# Reading a minibinder interface on a 5'-nucleotidase

The target was a 5'-nucleotidase from an unclassified Candidatus Izimaplasma, possibly a single domain of the protein. Its site combined a cluster of loop arginines with a neighboring hydrophobic surface. All structures and outcomes here are model predictions, and none was tested by experiment.

Target sequence: MIFLLTNDDGYNSPKLQYTREVLEKYGTVYTIAPSKEQSAKSMSLTIGGFNFEKVDEFNYKIEGTPVDCVNFAFGGLNLRPDITISGTNAGYNIGIDTRYSGTVGACLQAQYFGSNTIALSADRRGNTILEKELEKTLQYVLENNLYSKEYTLNINFPRDTFGESKGIYLTDLDYFKFTYSPEVVGNKFKPNRSFIENKELKEGTDTWAYIEGYTSISRIKV

Starting minibinder, 66 residues: MDFDNAEDRKKLFKELFKLAEEDEDAFFDLLEYLDKNDKVSEKLKKFIRFVQLPYDLGIGSADFKF

Predicted complex (target, then binder):
Amino acid sequence: MIFLLTNDDGYNSPKLQYTREVLEKYGTVYTIAPSKEQSAKSMSLTIGGFNFEKVDEFNYKIEGTPVDCVNFAFGGLNLRPDITISGTNAGYNIGIDTRYSGTVGACLQAQYFGSNTIALSADRRGNTILEKELEKTLQYVLENNLYSKEYTLNINFPRDTFGESKGIYLTDLDYFKFTYSPEVVGNKFKPNRSFIENKELKEGTDTWAYIEGYTSISRIKV
Amino acid sequence: MDFDNAEDRKKLFKELFKLAEEDEDAFFDLLEYLDKNDKVSEKLKKFIRFVQLPYDLGIGSADFKF
């Protein structure tokens, strides 16, 4: 099996490097990642070209976005991976915020090239749950053929404070609405987004799974 | 503090968000401490988990109904 591995936290991210080590047990891994952190870039890309560094045959650093890494893999190296993995991200990508995620954005770009895609996200500050859950969650996905070229699997591991995951829950994206109360003070803009008042957690959503301590697997269809 | 009271939740969120702006590490350390504390109610733990989500998204305030 051939994997393309990228992220938006950058090539030197400890969670990226750990993800590579796990994936290498299951196939050949091409790791092609930004040289610097690229958080909250959505599907942004670089027009006019970008520099890259070949670290070795399987490892590249890109002076660009996660989408640039995918474009380089498919267009520059002519890679045709069986599965493109983006992550594991330090922080969560759930609900409506998946639209702003460079982690998810890389997967959506690889999907346009006809790849199966998985986005992985975990606790911002620690690796306790990630180290316990990543390999068995990937095995569960592979054994049950949950991946598809028709959607991205979006996987969020619970917070490290749970100590362990309560299990895998197949979830829907929680399309909650933000209130939007922007301010302009001089030449500074503040978006001031917040949740809708009286939001209820709906069981079986990715937000609910995050709060309760489940590993969530949702499907993102373009 | 009454977590069924929306004004109390809004006040707590504003104080936590102010802490996060002043000292991000202290903010996350406090939230981890509270989440692990046996004497903290499950309702408060769920609020703490929810507060981190708006912070990561750049939200200035939030309300959450348990």
């Amino acid at each position: 099996m051939i994997f393309l591995l990228t992220n938006d936290d950058g090539y030197n991210s400890p969670k990226l490097q750990y993800t590579r080590e796990v994936l290498e047990k299951y196939g050949t891994v091409y790791t092609i990642a930004p040289s610097k952190e690229q958080s909250a870039k959505s599907m942004s890309l670089t027009i006019g070209g970008f520099n890259f560094e070949k670290v070795d045959e399987f490892n590249y650093k890109i002076e660009g976005t996660p989408v640039d890494c995918v474009n380089f893999a498919f267009g520059g190296l002519n890679l045709r991976p069986d599965i493109t993995i983006s992550g594991t991200n330090a922080g969560y990508n759930i609900g409506i915020d998946t639209r702003y995620s460079g982690t998810v954005g890389a997967c959506l770009q690889a999907q346009y090239f006809g790849s199966n895609t998985i986005a992985l996200s975990a606790d911002r500050r620690g690796n306790t749950i990630l180290e316990k859950e990543l390999e068995k969650t990937l095995q569960y996905v592979l054994e049950n053929n949950l991946y598809s070229k028709e959607y991205t699997l979006n996987i969020n591991f619970p917070r490290d404070t749970f100590g362990e995951s309560k299990g895998i829950y197949l979830t829907d994206l929680d399309y909650f609405k933000f209130t939007y109360s922007p301010e302009v003070v001089g030449n500074k803009f503040k978006p001031n987004r917040s949740f809708i008042e009286n939001k209820e957690l709906k069981e079986g959503t990715d937000t609910w799974a995050y709060i309760e301590g489940y590993t969530s697997i949702s499907r993102i269809k373009v | 503090m009454d977590f069924d009271n929306a004004e109390d939740r809004k006040k707590l969120f504003k104080e936590l968000f102010k802490l996060a702006e002043e000292d991000e590490d202290a903010f996350f350390d406090l939230l981890e401490y509270l989440d692990k504390n046996d004497k903290v109610s499950e309702k408060l733990k769920k609020f703490i988990r929810f507060v981190q989500l708006p912070y990561d998204l750049g939200i200035g305030s939030a309300d959450f109904k348990f």

At the start, acidic residues on the binder's second helix faced target R124, R125 and R159. Its third helix lay against target I94, F195, Y210 and I211, and was followed by a tail containing a short strand.

## Candidate 1: I59V + F64W

Computed binding stayed about level with the start. Shortening I59, in the binder's tail, gave up its contact with target R193, and the valine only grazed A40 and Y100. F64 had no steady partner, whereas tryptophan reached target Y100 in a shifted pose. Gains and losses may have canceled, and neither change was kept.

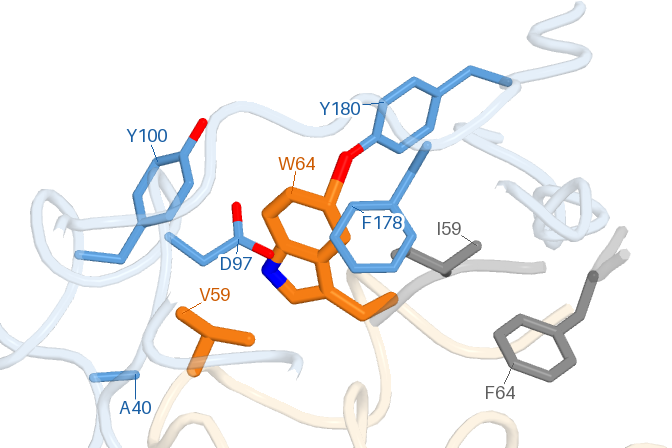
I59V + F64W near target A40, Y100 and F178, with the old binder laid onto the new pose, old side chains gray, new ones orange and target residues blue. Only one of the repeated predictions is pictured each time, with dashes for its possible hydrogen bonds; the text counts only contacts that most of the models share.

## Candidate 2: E32D + A62V

This pair scored above the starting design and became the running best. On the second helix, E32 had formed a salt bridge with target R125. The shorter aspartate bridged both R125 and R159 while still resting on T161. In the binder's strand, V62 brushed target S194 and I196, where alanine had no steady contact. The extra salt bridge is a plausible explanation, but the changes were not separated.

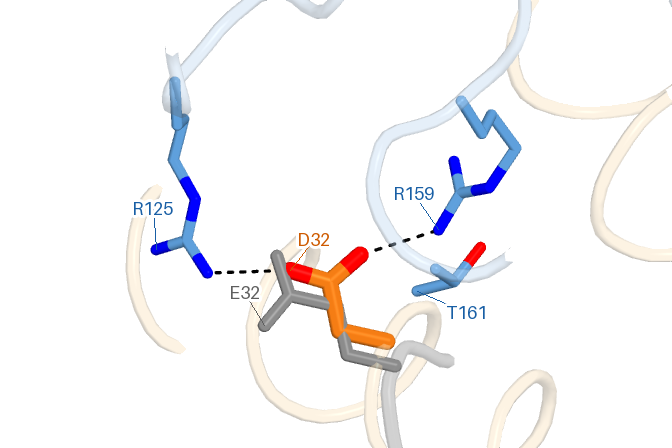
E32D beside target R125, R159 and T161.

## Candidate 3: K65Y

Predicted affinity was essentially unchanged. K65, near the binder's C terminus, had only skimmed target E197, N198 and K199, and tyrosine just skimmed E197. The pose moved, but neither side chain found a firm partner, and lysine stayed.

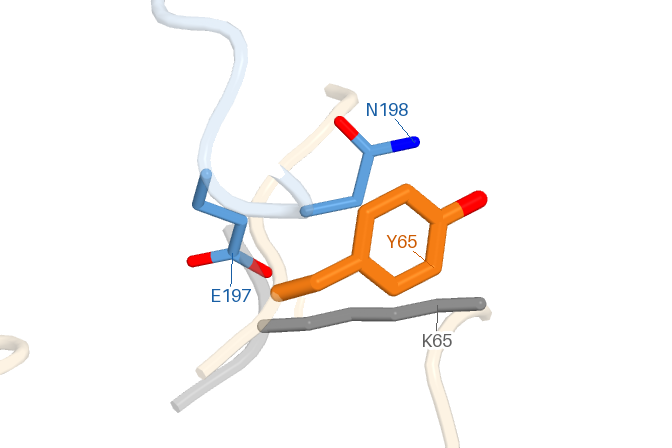
K65Y near target E197 and N198.

## Candidate 4: F28Y

The candidate scored level with the running best and was set aside. Either ring on the second helix lay against target R124 and R125. Arginine offers a flat face to an aromatic ring, and the added hydroxyl apparently contributed little.

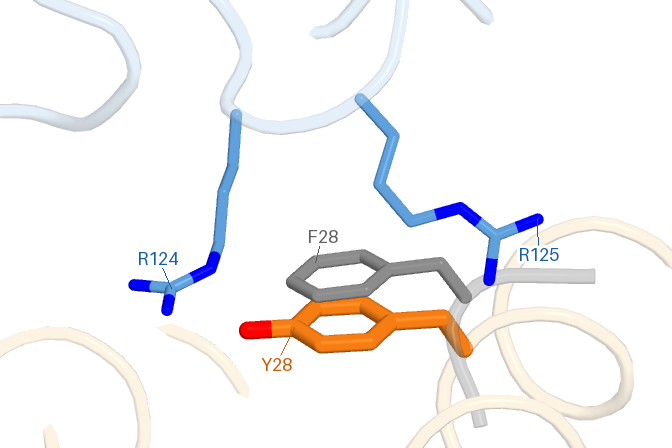
F28Y against target R124 and R125.

## Candidate 5: D35G

Computed binding went down. D35, on the second helix, had made a salt bridge with target R159 and a hydrogen bond to T161, and glycine kept only a faint touch on T161. Binder D56 picked up a bridge to R159, evidently without making up the loss. Glycine may also have loosened the helix, and the aspartate was retained.

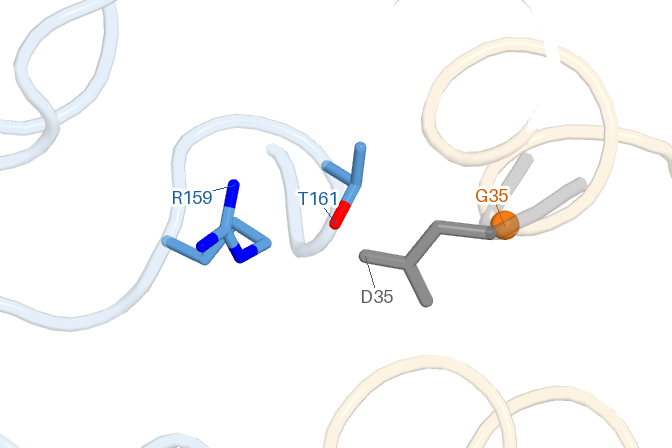
D35G beside target R159 and T161.

## Candidate 6: K36V + R49W

The pair was computed to be unfavorable and was dropped. Binder K36 had rested on target T161. R49, on the third helix, had lain against target R159, F162, Y210 and I211, with hydrogen bonds to the last two. The model could not place the new binder confidently, so its contacts could not be read. A bulky indole may have fitted poorly in the arginine's place, though valine's low helix propensity could also have mattered.

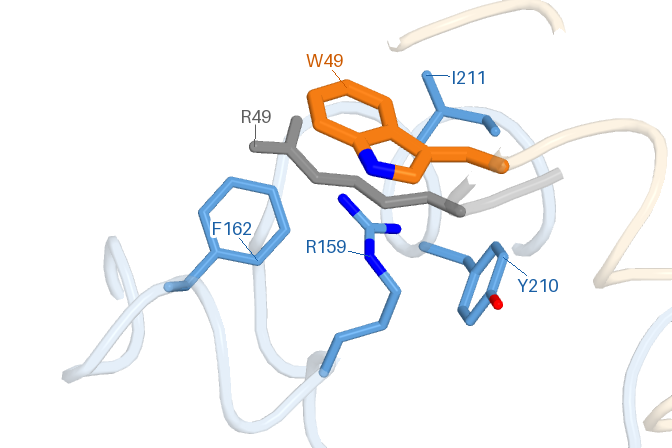
R49W with target R159, F162, Y210 and I211.

## Candidate 7: D32F

Predicted affinity fell. Phenylalanine kept the contact with target T161 but lost the aspartate's salt bridges to R125 and R159, and the pose shifted. This position between two arginines seemed to need negative charge more than bulk, so D32 stayed.

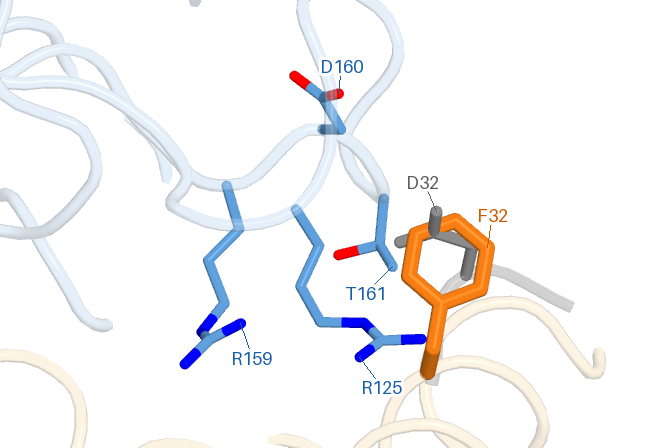
D32F among target R125, R159 and T161.

## Candidate 8: P54M + S61P

Computed binding went up, making this the running best. P54, in the third helix, had no steady target contact by this stage, whereas methionine reached target F176 and F195. A flexible hydrophobic chain suits those rings, and removing proline may have steadied the helix. In the strand, P61 lost the light contacts serine had made with target R193, S194 and F195. The contacts pointed toward methionine, although this candidate alone could not divide the credit.

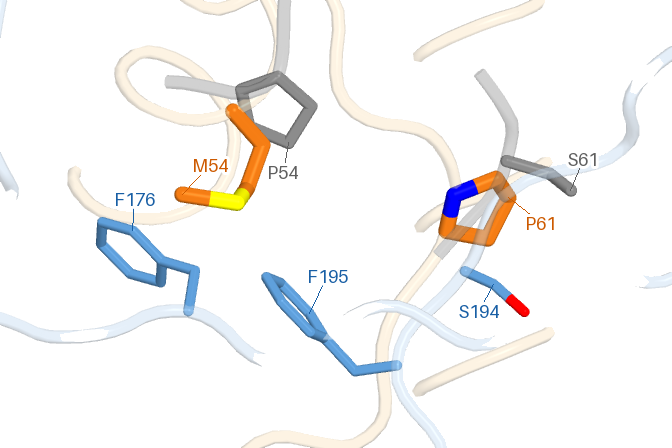
P54M + S61P near target F176, S194 and F195.

## Candidate 9: Q52N

The change was computed to be favorable and was carried forward. Both amides on the third helix hydrogen-bonded to target R159, so the contacts did not explain the gain. The shorter asparagine may have held that bond with less loss of side-chain freedom.

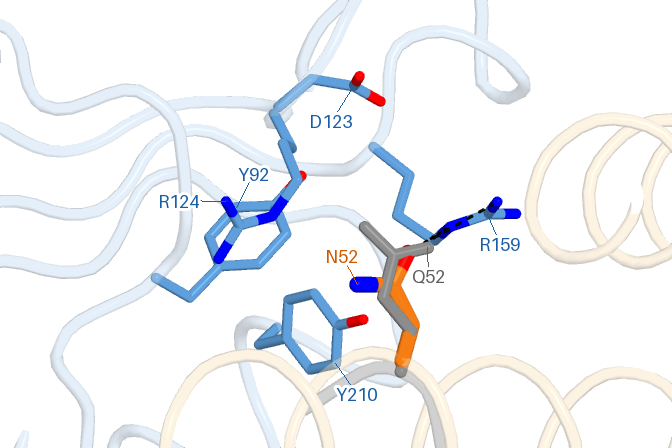
Q52N near target Y92, R124, R159 and Y210.

## Candidate 10: L53F

This candidate scored below the running best. L53, on the third helix, had nestled against target I94 and Y210. Phenylalanine kept both and added F176 and T207, while binder M54 moved from target F176 to F178. The ring may have crowded its neighbor in a space that leucine already filled well, and leucine was kept.

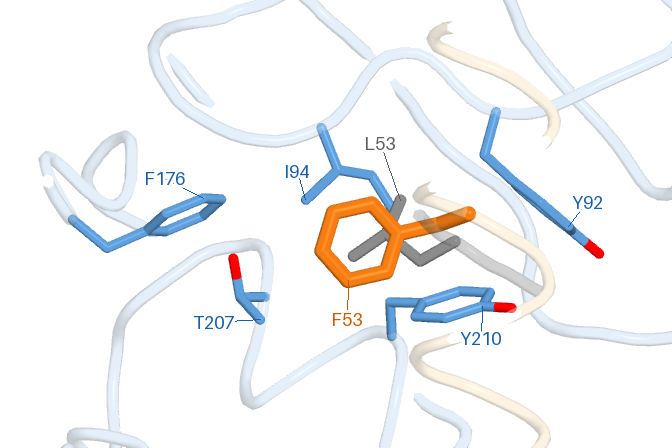
L53F among target I94, F176, T207 and Y210.

## Candidate 11: D56S + F64K

Predicted affinity fell sharply, and the pair was discarded. D56, on the third helix, had sat against target G91 and Y92, hydrogen-bonding to the Y92 backbone and forming a salt bridge with R124. Serine held none of these contacts. In the tail, lysine lost the contact F64 had by then made with target L201. The pose shifted, and binder N52 lost its bond to target R159. Losing the D56 network was the likelier cause, though it was not isolated.

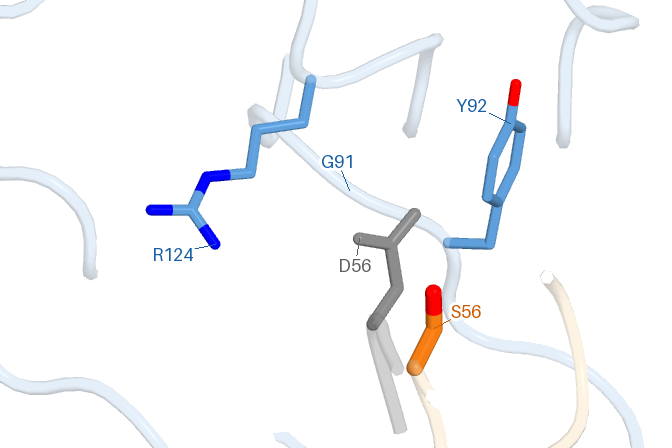
D56S near target G91, Y92 and R124.

## Candidate 12: F28Y + N52A

Together these changes were computed to be unfavorable, and neither was kept. Y28 again lay on target R124 and R125, but A52 could not replace the asparagine's hydrogen bond to R159. The pose moved, and binder D25 lost a salt bridge to target R125. Since F28Y alone had been neutral in an earlier background, the alanine was probably responsible.

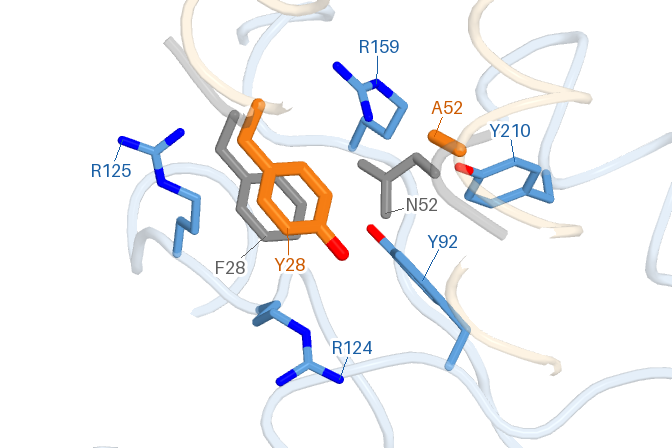
F28Y + N52A with target R124, R125, R159 and Y210.

## Candidate 13: V62Y + K65H

Computed binding hardly moved, so the running best stood. V62, in the strand, had rested on target F195, while tyrosine only brushed R193 and S194. Histidine gave up the faint contacts of K65 with target N198, K199 and E200. A new salt bridge from binder R9 to target E197 may have offset these losses.

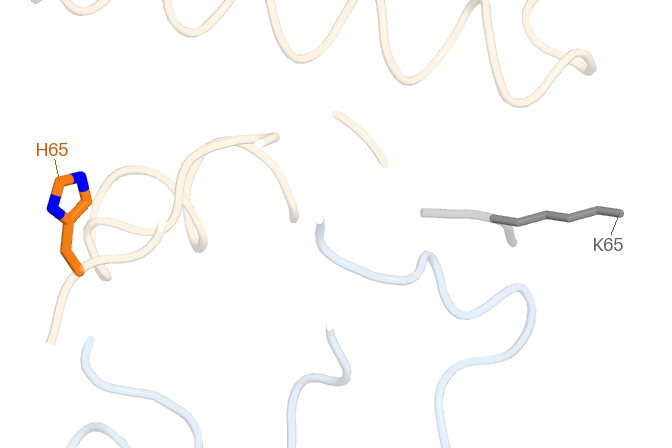
K65H, with the old binder laid onto the new pose and no target residue close enough to draw.

## Candidate 14: R49A + D56G

The pair scored far below the running best and was dropped. A49 still touched target R159 and kept the backbone hydrogen bond to Y210, but lost F162 and I211. G56 made none of the aspartate's contacts with target G91, Y92 and R124. Binder D32 and N52 also let go of target R159. Two well-connected side chains had left the third helix at once, so their shares of the loss were unclear.

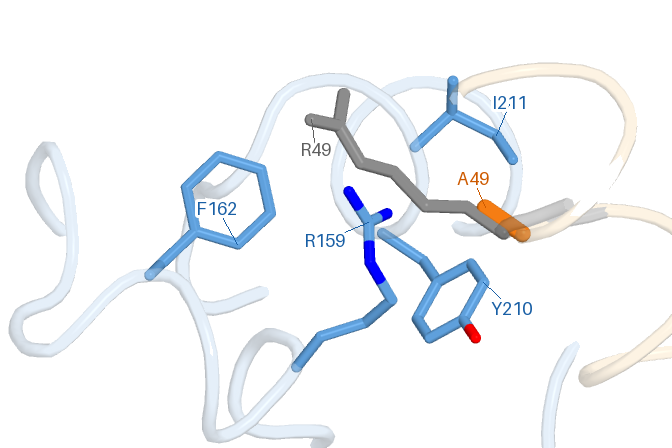
R49A with target R159, F162, Y210 and I211.

## Candidate 15: R49G + P61K

Computed binding went down steeply, and neither change was adopted. Glycine only grazed target R159, Y210 and I211, and the salt bridges from binder D25, D29 and D32 to R125 or R159 were weakened by the loss of one each. In the strand, K61 gained a backbone hydrogen bond with target F195, which proline had merely brushed. Every candidate that replaced R49 had fared worse, suggesting that it organized this region, although each carried a second change.

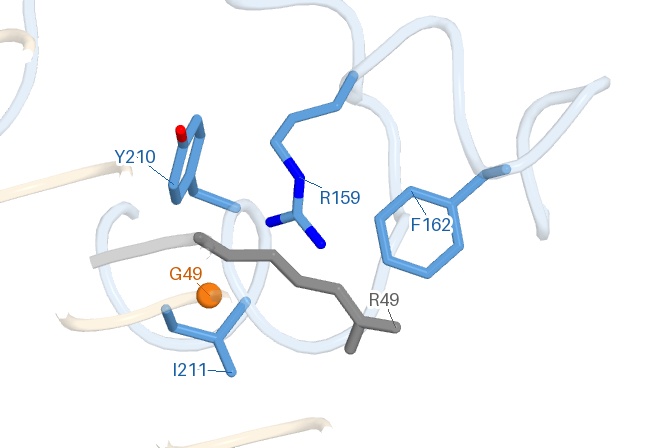
R49G with target R159, F162, Y210 and I211.

## Candidate 16: P61S

Predicted affinity rose, and the restored serine was kept. Proline had only skimmed target S194 and F195. Serine hydrogen-bonded to S194 and paired its backbone with F195, probably helped by the backbone NH that proline lacks. K61 had also made that backbone bond, though alongside R49G. The result suggested that P54M had driven the gain in candidate 8.

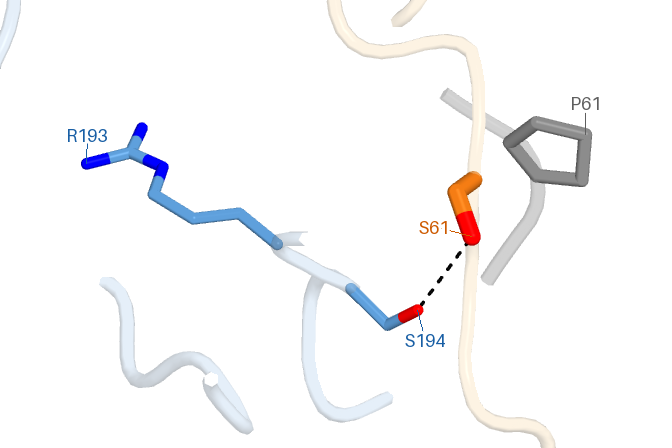
P61S beside target R193 and S194.

## The resulting design

Candidate 16 was the best overall. It differed from the start by E32D + Q52N + P54M + A62V and scored far above it, with a confidently predicted interface.

Final sequence: MDFDNAEDRKKLFKELFKLAEEDEDAFFDLLDYLDKNDKVSEKLKKFIRFVNLMYDLGIGSVDFKF

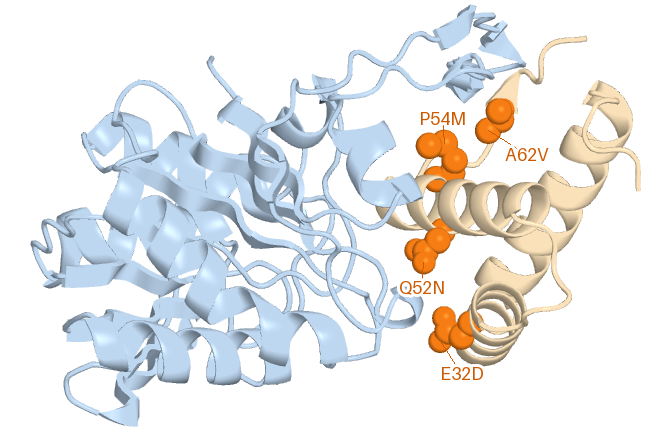
The whole final complex, with the target pale blue, the binder pale orange and side chains that differ from the start as orange spheres.

## What this target wants from a binder

The predictions favored acidic side chains facing target R124, R125 and R159, supplied by binder D25, D29, D32, D35 and D56. They also favored a short amide at binder position 52 for R159, and the long R49 reaching target F162, Y210 and I211. Phenylalanine and tyrosine served about equally at binder position 28.

On the hydrophobic side, the favored residues were binder L53 against target I94 and Y210, and M54 near F195. The binder's strand did best with serine at 61, and in the final model the backbones of S61 and D63 paired with target F195 and E197. Binder position 65 appeared to matter little.

The predictions argued against removing charge from binder positions 32, 35 or 56, replacing R49 or trimming N52, though the evidence for 49, 52 and 56 came from paired changes. They also disfavored phenylalanine at 53, despite its extra contacts, and proline at 61, where the target offered backbone pairing.